Antibody Fv variants against a bacterial Ig-like domain-containing protein

Target, a bacterial Ig-like domain-containing protein: KVTAKETDPSGNESSSGTGNVIDTTAPDAPKVKDTESGSKKITGEGSEPGNDITVTFPSGKTSQGKVGQDGQWEVDVPAGEELKPGDKVTAKETDPSGNESSSGTGNVIDTTAPDAPKVKDT

Starting Fv, with heavy (HC) and light (LC) chains each numbered sequentially: VH: QVQLVESGAEVKKPGSSVKVSCKASGGSLNDGSLSWVRQAPGQGPEWMGGIWPIYGTIKYAPKFQGRVTITADDFAGTVYMELSSLRSEDTAMYYCAKKTRGYGYRALGVWGKGTTVTVSS VL: QSVLTQPPSVSAAPGQKVTISCSGSSSITADDDFSWYQQLPGTAPKLLIYDNNKRPSGIPDRFSGSKSGTSATLGITGLQTGDEADYYCGTKEKGLFLGVVFGGGTKLTVL

The two are predicted to dock like this:
């Protein structure tokens, strides 16, 4: 959060506020959809078709994708990555000029009913 | 800073069509998407459709699918909206509004002043 | 079928605080972000809040936004007679890439 004062056209301060500073040199952060544990894909929405998407997993491994014409993107979960409920997956969107967004975050969830009896493997 | 100006007010008969333009100045049509939003008297705003000109991506709200056509002329810096088969309930203020970087994916940060389309029976 | 529901009106005296609610239907999820627009009489809507709680430059900090689950709240403190307007919440329209859905609006009267 940045505290800023606005200046009217003559250069005088007009009012005091805590408005957010808008950075228009980079794309807006992509949205990362929540993902089921065990999923082999991460999906989400990008802000600008054609931009690159880099997804970072809890291990630090990354996967690459692109924002489609419909605004959607999809990447594979890397081999050996085990996504557990409560883990977070982040994504950044980069335009063709190399301007990189802030991170969007998605959660790894478990929608399987936990009250179902489970047979313990031996 | 992009400014958006819609074409002038129009009075139309039922069954006809109207074509409204939205000219961008002080910026580019290519730095985001542009939407058409209407507002009937006493009602809230209603998104009609939008276009991402650099990609040619065009989407329409289901309510207007088949009656609305959105086009862009990048050379003229202008987006058009044509609404056909006009009815009295199409009487409204019509706005163009633009999403740009920094305002989140779905926030319309820049609005034109609006133009009235009146459909008289 | 209202995707976003707002009270039709609220009122408060100059200098006081008011909140305006925006309740999402079952189609709204915790991942959806909200915006708020002010429409002064005879003018176009103006963006007040985006991404649930962020203000564009030029919007005073007496305007605030918050989200709880699938609902959003606009807060206005230090009410001024110039705040008398219609206020709309907005969010993405599910399944429609460029789509935006607006609430029905709340008329704020400053008495």

All structures and outcomes are computed predictions, untested by experiment.

(1) In HC R101->W/LC F97->N, the original arginine forms salt bridges with target E48 and D95, hydrogen-bonds to the T25 backbone and lies against T24, A26 and P27. The phenylalanine contacts target P49, D70 and G71. Predicted binding ends up far worse. The variant cannot be placed reliably, possibly because tryptophan cannot pair with the acidic residues.

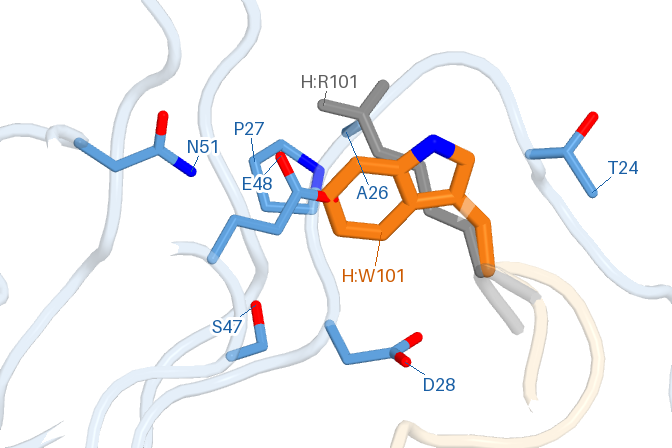
HC R101->W overlaid on the parent pose near target P27 and E48, with the old side chain gray, the new orange and target residues blue. Dashes in these pictures mark polar contacts in a single prediction; the text goes by what most predictions agree on, which may be fewer bonds.

(2) In LC R55->Q/S57->D, the arginine rests on target G19 and shares a backbone hydrogen bond with N20, which the serine grazes. Calculations indicate that the edits are roughly neutral toward complex formation, and the parent sequence stays. Neither new residue holds a contact, while HC Y105 gains one with target D28. The lost contacts appear dispensable.

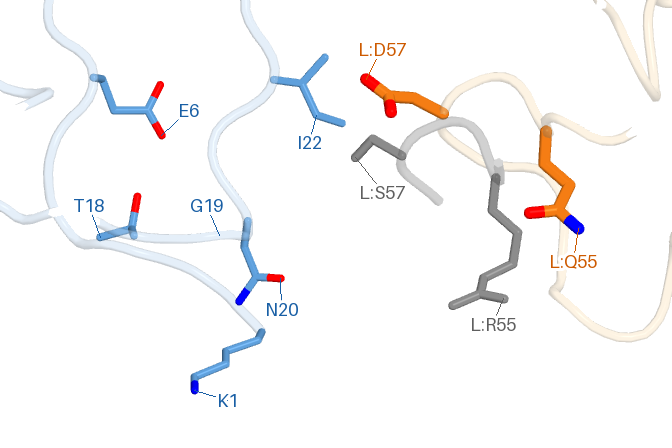
LC R55->Q/S57->D with target G19, N20 and I22.

(3) HC R101->K/LC D33->T replaces the arginine paired with target E48 and D95 and an aspartate paired with target K31. These edits may render the Fv a far weaker binder than the parent sequence, according to the model. No dependable pose emerges. Lysine keeps the charge, so arginine's shape and hydrogen bonding may matter, although the LC edit could contribute.

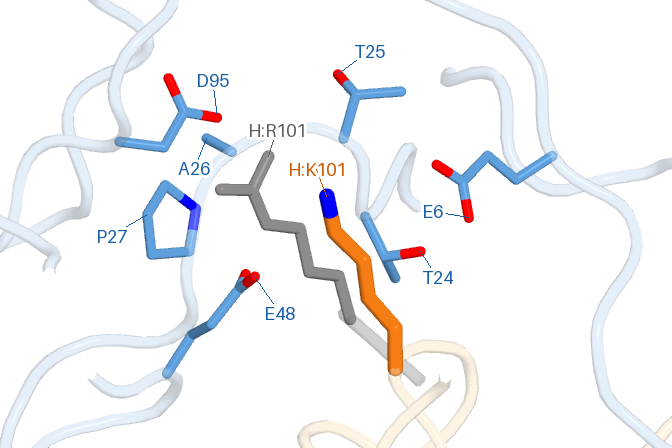
HC R101->K with target T25, E48 and D95.

(4) HC R101->F/LC D31->S changes the same arginine and an aspartate near the like-charged target D34. In predicted binding, the variant ranks far below the parent sequence. Its placement is uncertain, but any relief of repulsion seems too small to offset the lost salt bridges.

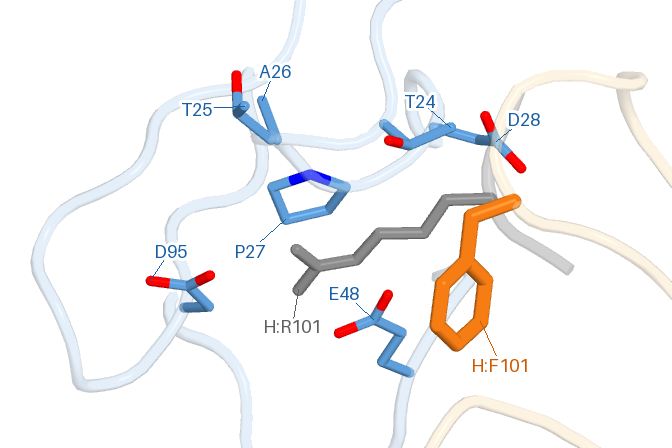
HC R101->F overlaid on the parent pose near target T25, E48 and D95.

(5) In HC D31->T/Y105->F, the aspartate has no stable contact and the tyrosine rests on target S47. One would expect this variant to bind more tightly, and it becomes the parent sequence. The pose shifts, HC T31 grazes target E48, and HC F105 lies against target K31, E45, G46 and S47. Losing the hydroxyl may let the ring settle closer, though neither edit is tested alone.

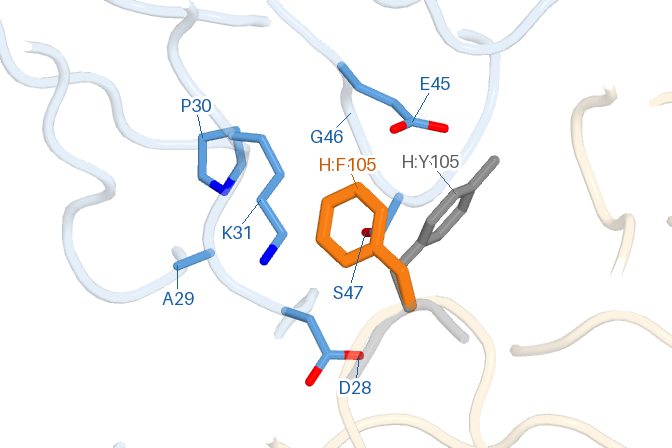
HC Y105->F with target K31, E45, G46 and S47.

(6) HC Y55->F/R101->E alters a tyrosine lying on target P49 and the arginine still paired with target E48 and D95. The Fv ends up with far worse predicted binding. No reliable pose is found, and glutamate would plausibly be repelled by this acidic site.

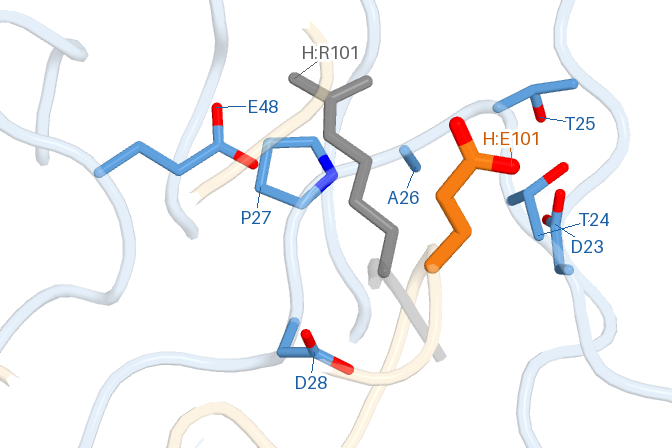
HC R101->E overlaid on the parent pose near target T25, D28 and E48.

(7) In LC D33->N/P56->N, the aspartate forms a salt bridge with target K31 and the proline has no lasting contact. Calculations indicate little effect on complex formation, so the parent sequence is retained. In a shifted pose, LC N33 only brushes target K31, and LC N56 skims target G19, N20 and I22. LC D31 gains a backbone hydrogen bond to target K31, while HC R101 loses its bond to target T25. The LC D33 salt bridge seems replaceable.

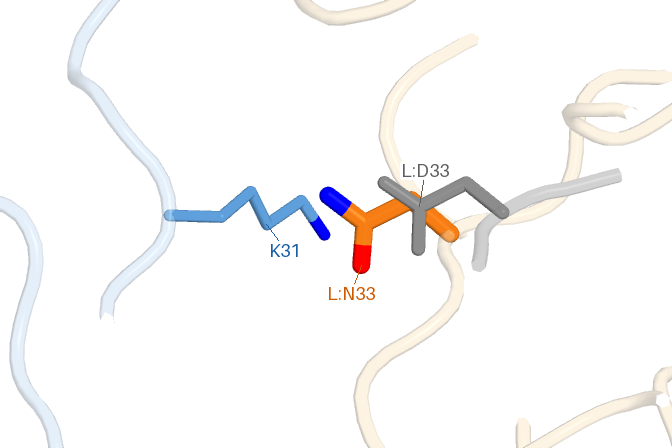
LC D33->N with target K31.

(8) HC G104->S/LC P56->I changes a glycine whose backbone hydrogen-bonds to target D28, along with the same proline. The edits may render the Fv less potent at binding, the model predicts. The pose moves, and HC S104 loses that bond, scarcely reaching target D28. LC I56 grazes target G19, and LC K54 meets target N20. The HC loop may need glycine's flexibility.

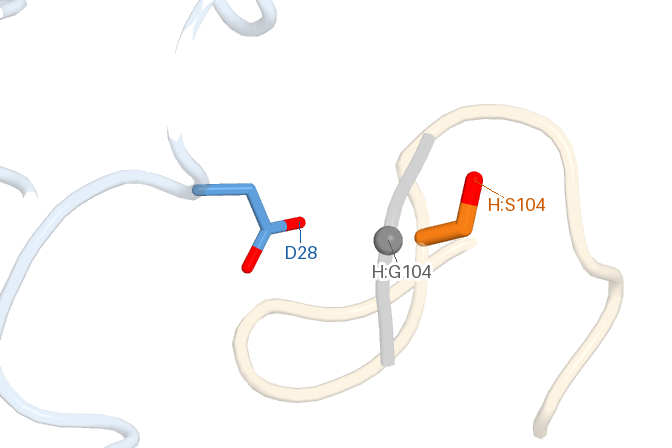
HC G104->S with target D28.

(9) HC G104->V/LC R55->H replaces the glycine bonded to target D28 and an arginine that now lacks a stable contact. The variant likely ranks below the parent sequence in modelled binding. The pose shifts and LC H55 stays unengaged, yet HC V104 keeps the backbone bond and presses against target D28. These contacts do not explain the decline, though a side chain here may strain the loop.

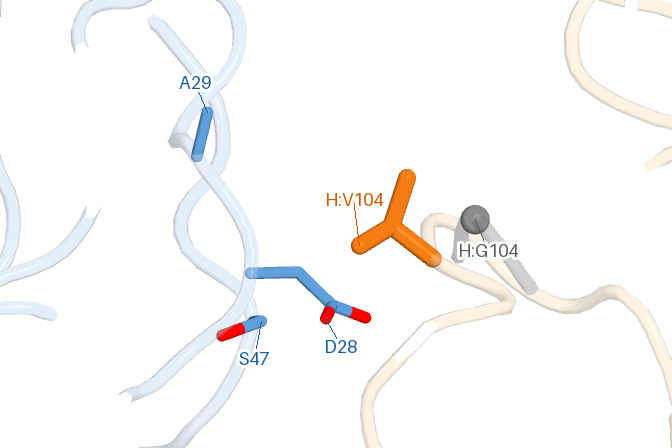
HC G104->V with target D28, A29 and S47.

(10) In HC W52->R/LC D32->N, the tryptophan covers target S47, E48 and P49, and the aspartate has no persistent contact. One would expect weaker binding than with the parent sequence. In an altered pose, HC R52 touches target P49 and forms a salt bridge with E48, while LC N32 remains free. The new charge pair may not compensate for losing an aromatic face against proline.

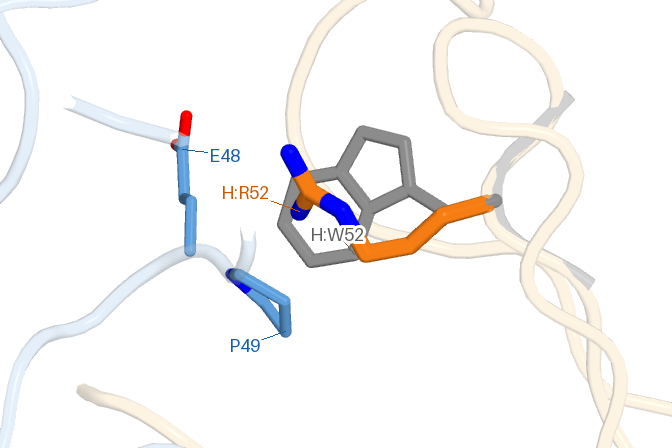
HC W52->R with target E48 and P49, the parent overlaid on the variant's pose.

(11) HC T57->V/R101->V removes a threonine hydrogen-bonded to target Q69 and the arginine engaging target T25 to P27, E48 and D95. Computed binding ends up far worse. The model settles on no convincing pose, perhaps because valine can supply neither side chain's polar interactions.

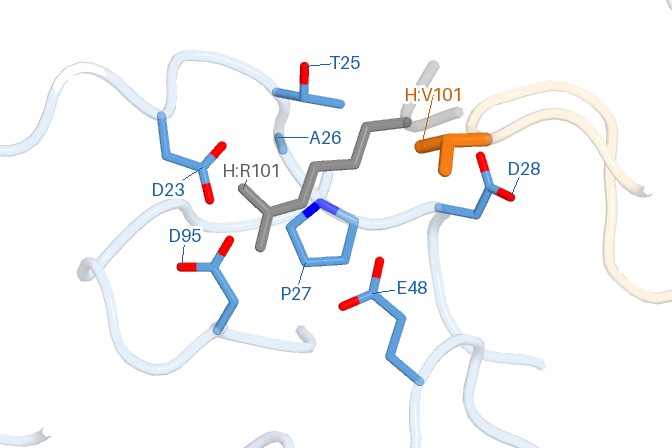
HC R101->V with target T25, E48 and D95.

(12) In HC L29->F/W52->F, the leucine has no regular contact and the tryptophan covers target S47 to P49. Calculations indicate that the edits favor complex formation, and the variant becomes the parent sequence. As the pose shifts, HC F52 retains target E48 and P49, HC Y55 gains a hydrogen bond to target N51, and HC F29 stays unengaged. A smaller ring may fit better at HC 52, but an indirect effect of HC F29 is also possible.

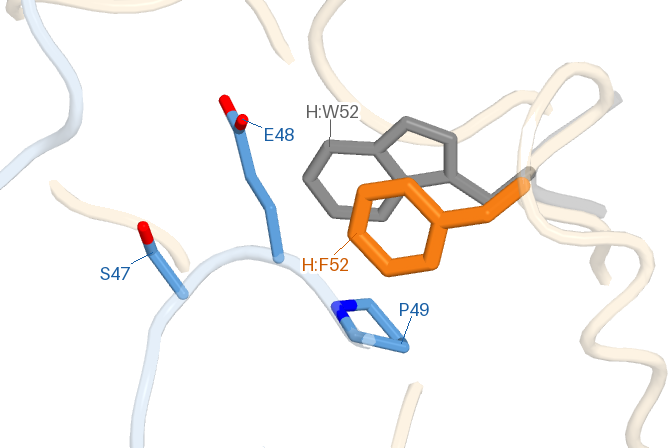
HC W52->F with target S47, E48 and P49.

(13) HC F52->A/F105->R replaces one ring on target E48 and P49 and another spanning target D28, K31 and E45 to S47. By prediction, this may render the Fv far less potent at binding. The pose changes, HC A52 loses contact, and HC R105 lies against target S47 and the like-charged K31. Target K31 also gains a backbone hydrogen bond with LC D31 and parts from HC R106. Lost aromatic packing and new repulsion could both contribute.

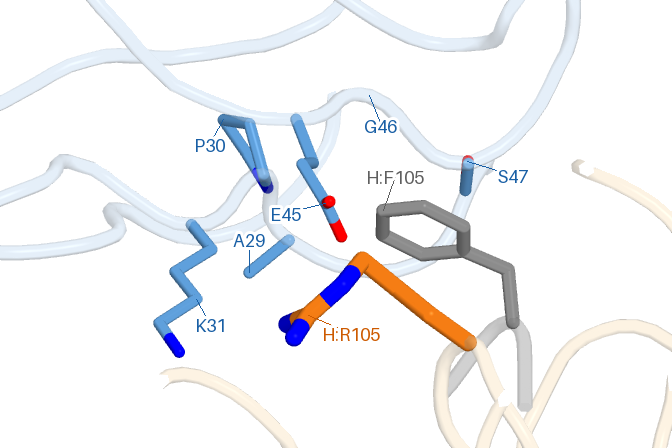
HC F105->R with target K31, E45 and S47, the parent overlaid on the variant's pose.

(14) In HC T100->Q/G109->D, the threonine grazes target D28 and the glycine has no stable contact. The variant ranks above the parent sequence in predicted binding and replaces it. Contacts at the edited positions are unchanged. Elsewhere, HC G32 gains a backbone hydrogen bond to target E48, HC I54 meets target P96, and HC Y55 switches its hydrogen bond from target N51 to the G50 backbone. HC R106 no longer sits near the like-charged target K31. The benefit appears indirect and cannot be assigned to either edit.

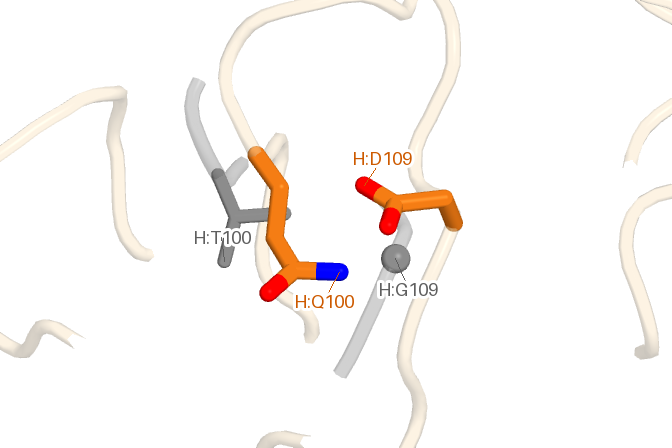
HC T100->Q/G109->D, with no target residue close enough to be drawn.

The best design carries HC L29->F/D31->T/W52->F/T100->Q/Y105->F/G109->D and an unchanged LC. Its interface is confidently modelled, and it is predicted to bind far better than the starting Fv.

Final sequence: VH: QVQLVESGAEVKKPGSSVKVSCKASGGSFNTGSLSWVRQAPGQGPEWMGGIFPIYGTIKYAPKFQGRVTITADDFAGTVYMELSSLRSEDTAMYYCAKKQRGYGFRALDVWGKGTTVTVSS VL: QSVLTQPPSVSAAPGQKVTISCSGSSSITADDDFSWYQQLPGTAPKLLIYDNNKRPSGIPDRFSGSKSGTSATLGITGLQTGDEADYYCGTKEKGLFLGVVFGGGTKLTVL

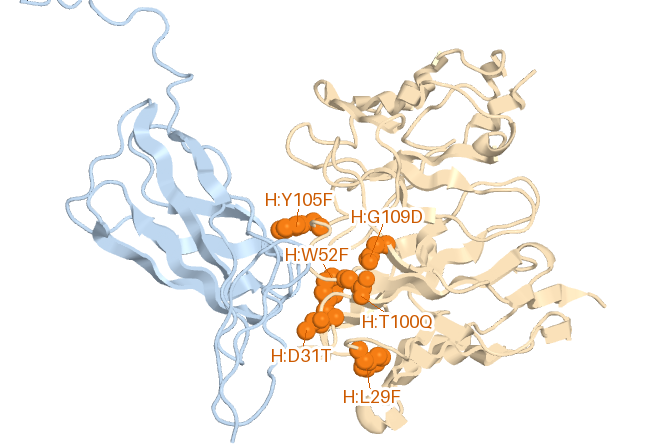
The final complex, with the target pale blue, the Fv pale orange and side chains that differ from the start as orange spheres.

The predictions favor arginine at HC 101, paired with target E48 and D95. Every variant replacing it, even with lysine, fares far worse, although each carries a second edit. They also favor backbone hydrogen bonds from HC 102 to 104 to target D28, with glycine rather than serine or valine at HC 104. Phenylalanine appears to suit both HC 52, against target E48 and P49, and HC 105, against target K31 and E45 to S47. Arginine at either position and alanine at HC 52 occur only in poorer variants and seem best avoided. Around this core, the favored design keeps hydrogen-bonding side chains at HC 55 and 57 and positive charges facing target D28 (HC K99) and E45 (HC R106 and LC K92), while the contacts of LC 33, 55 and 57 seem to matter little.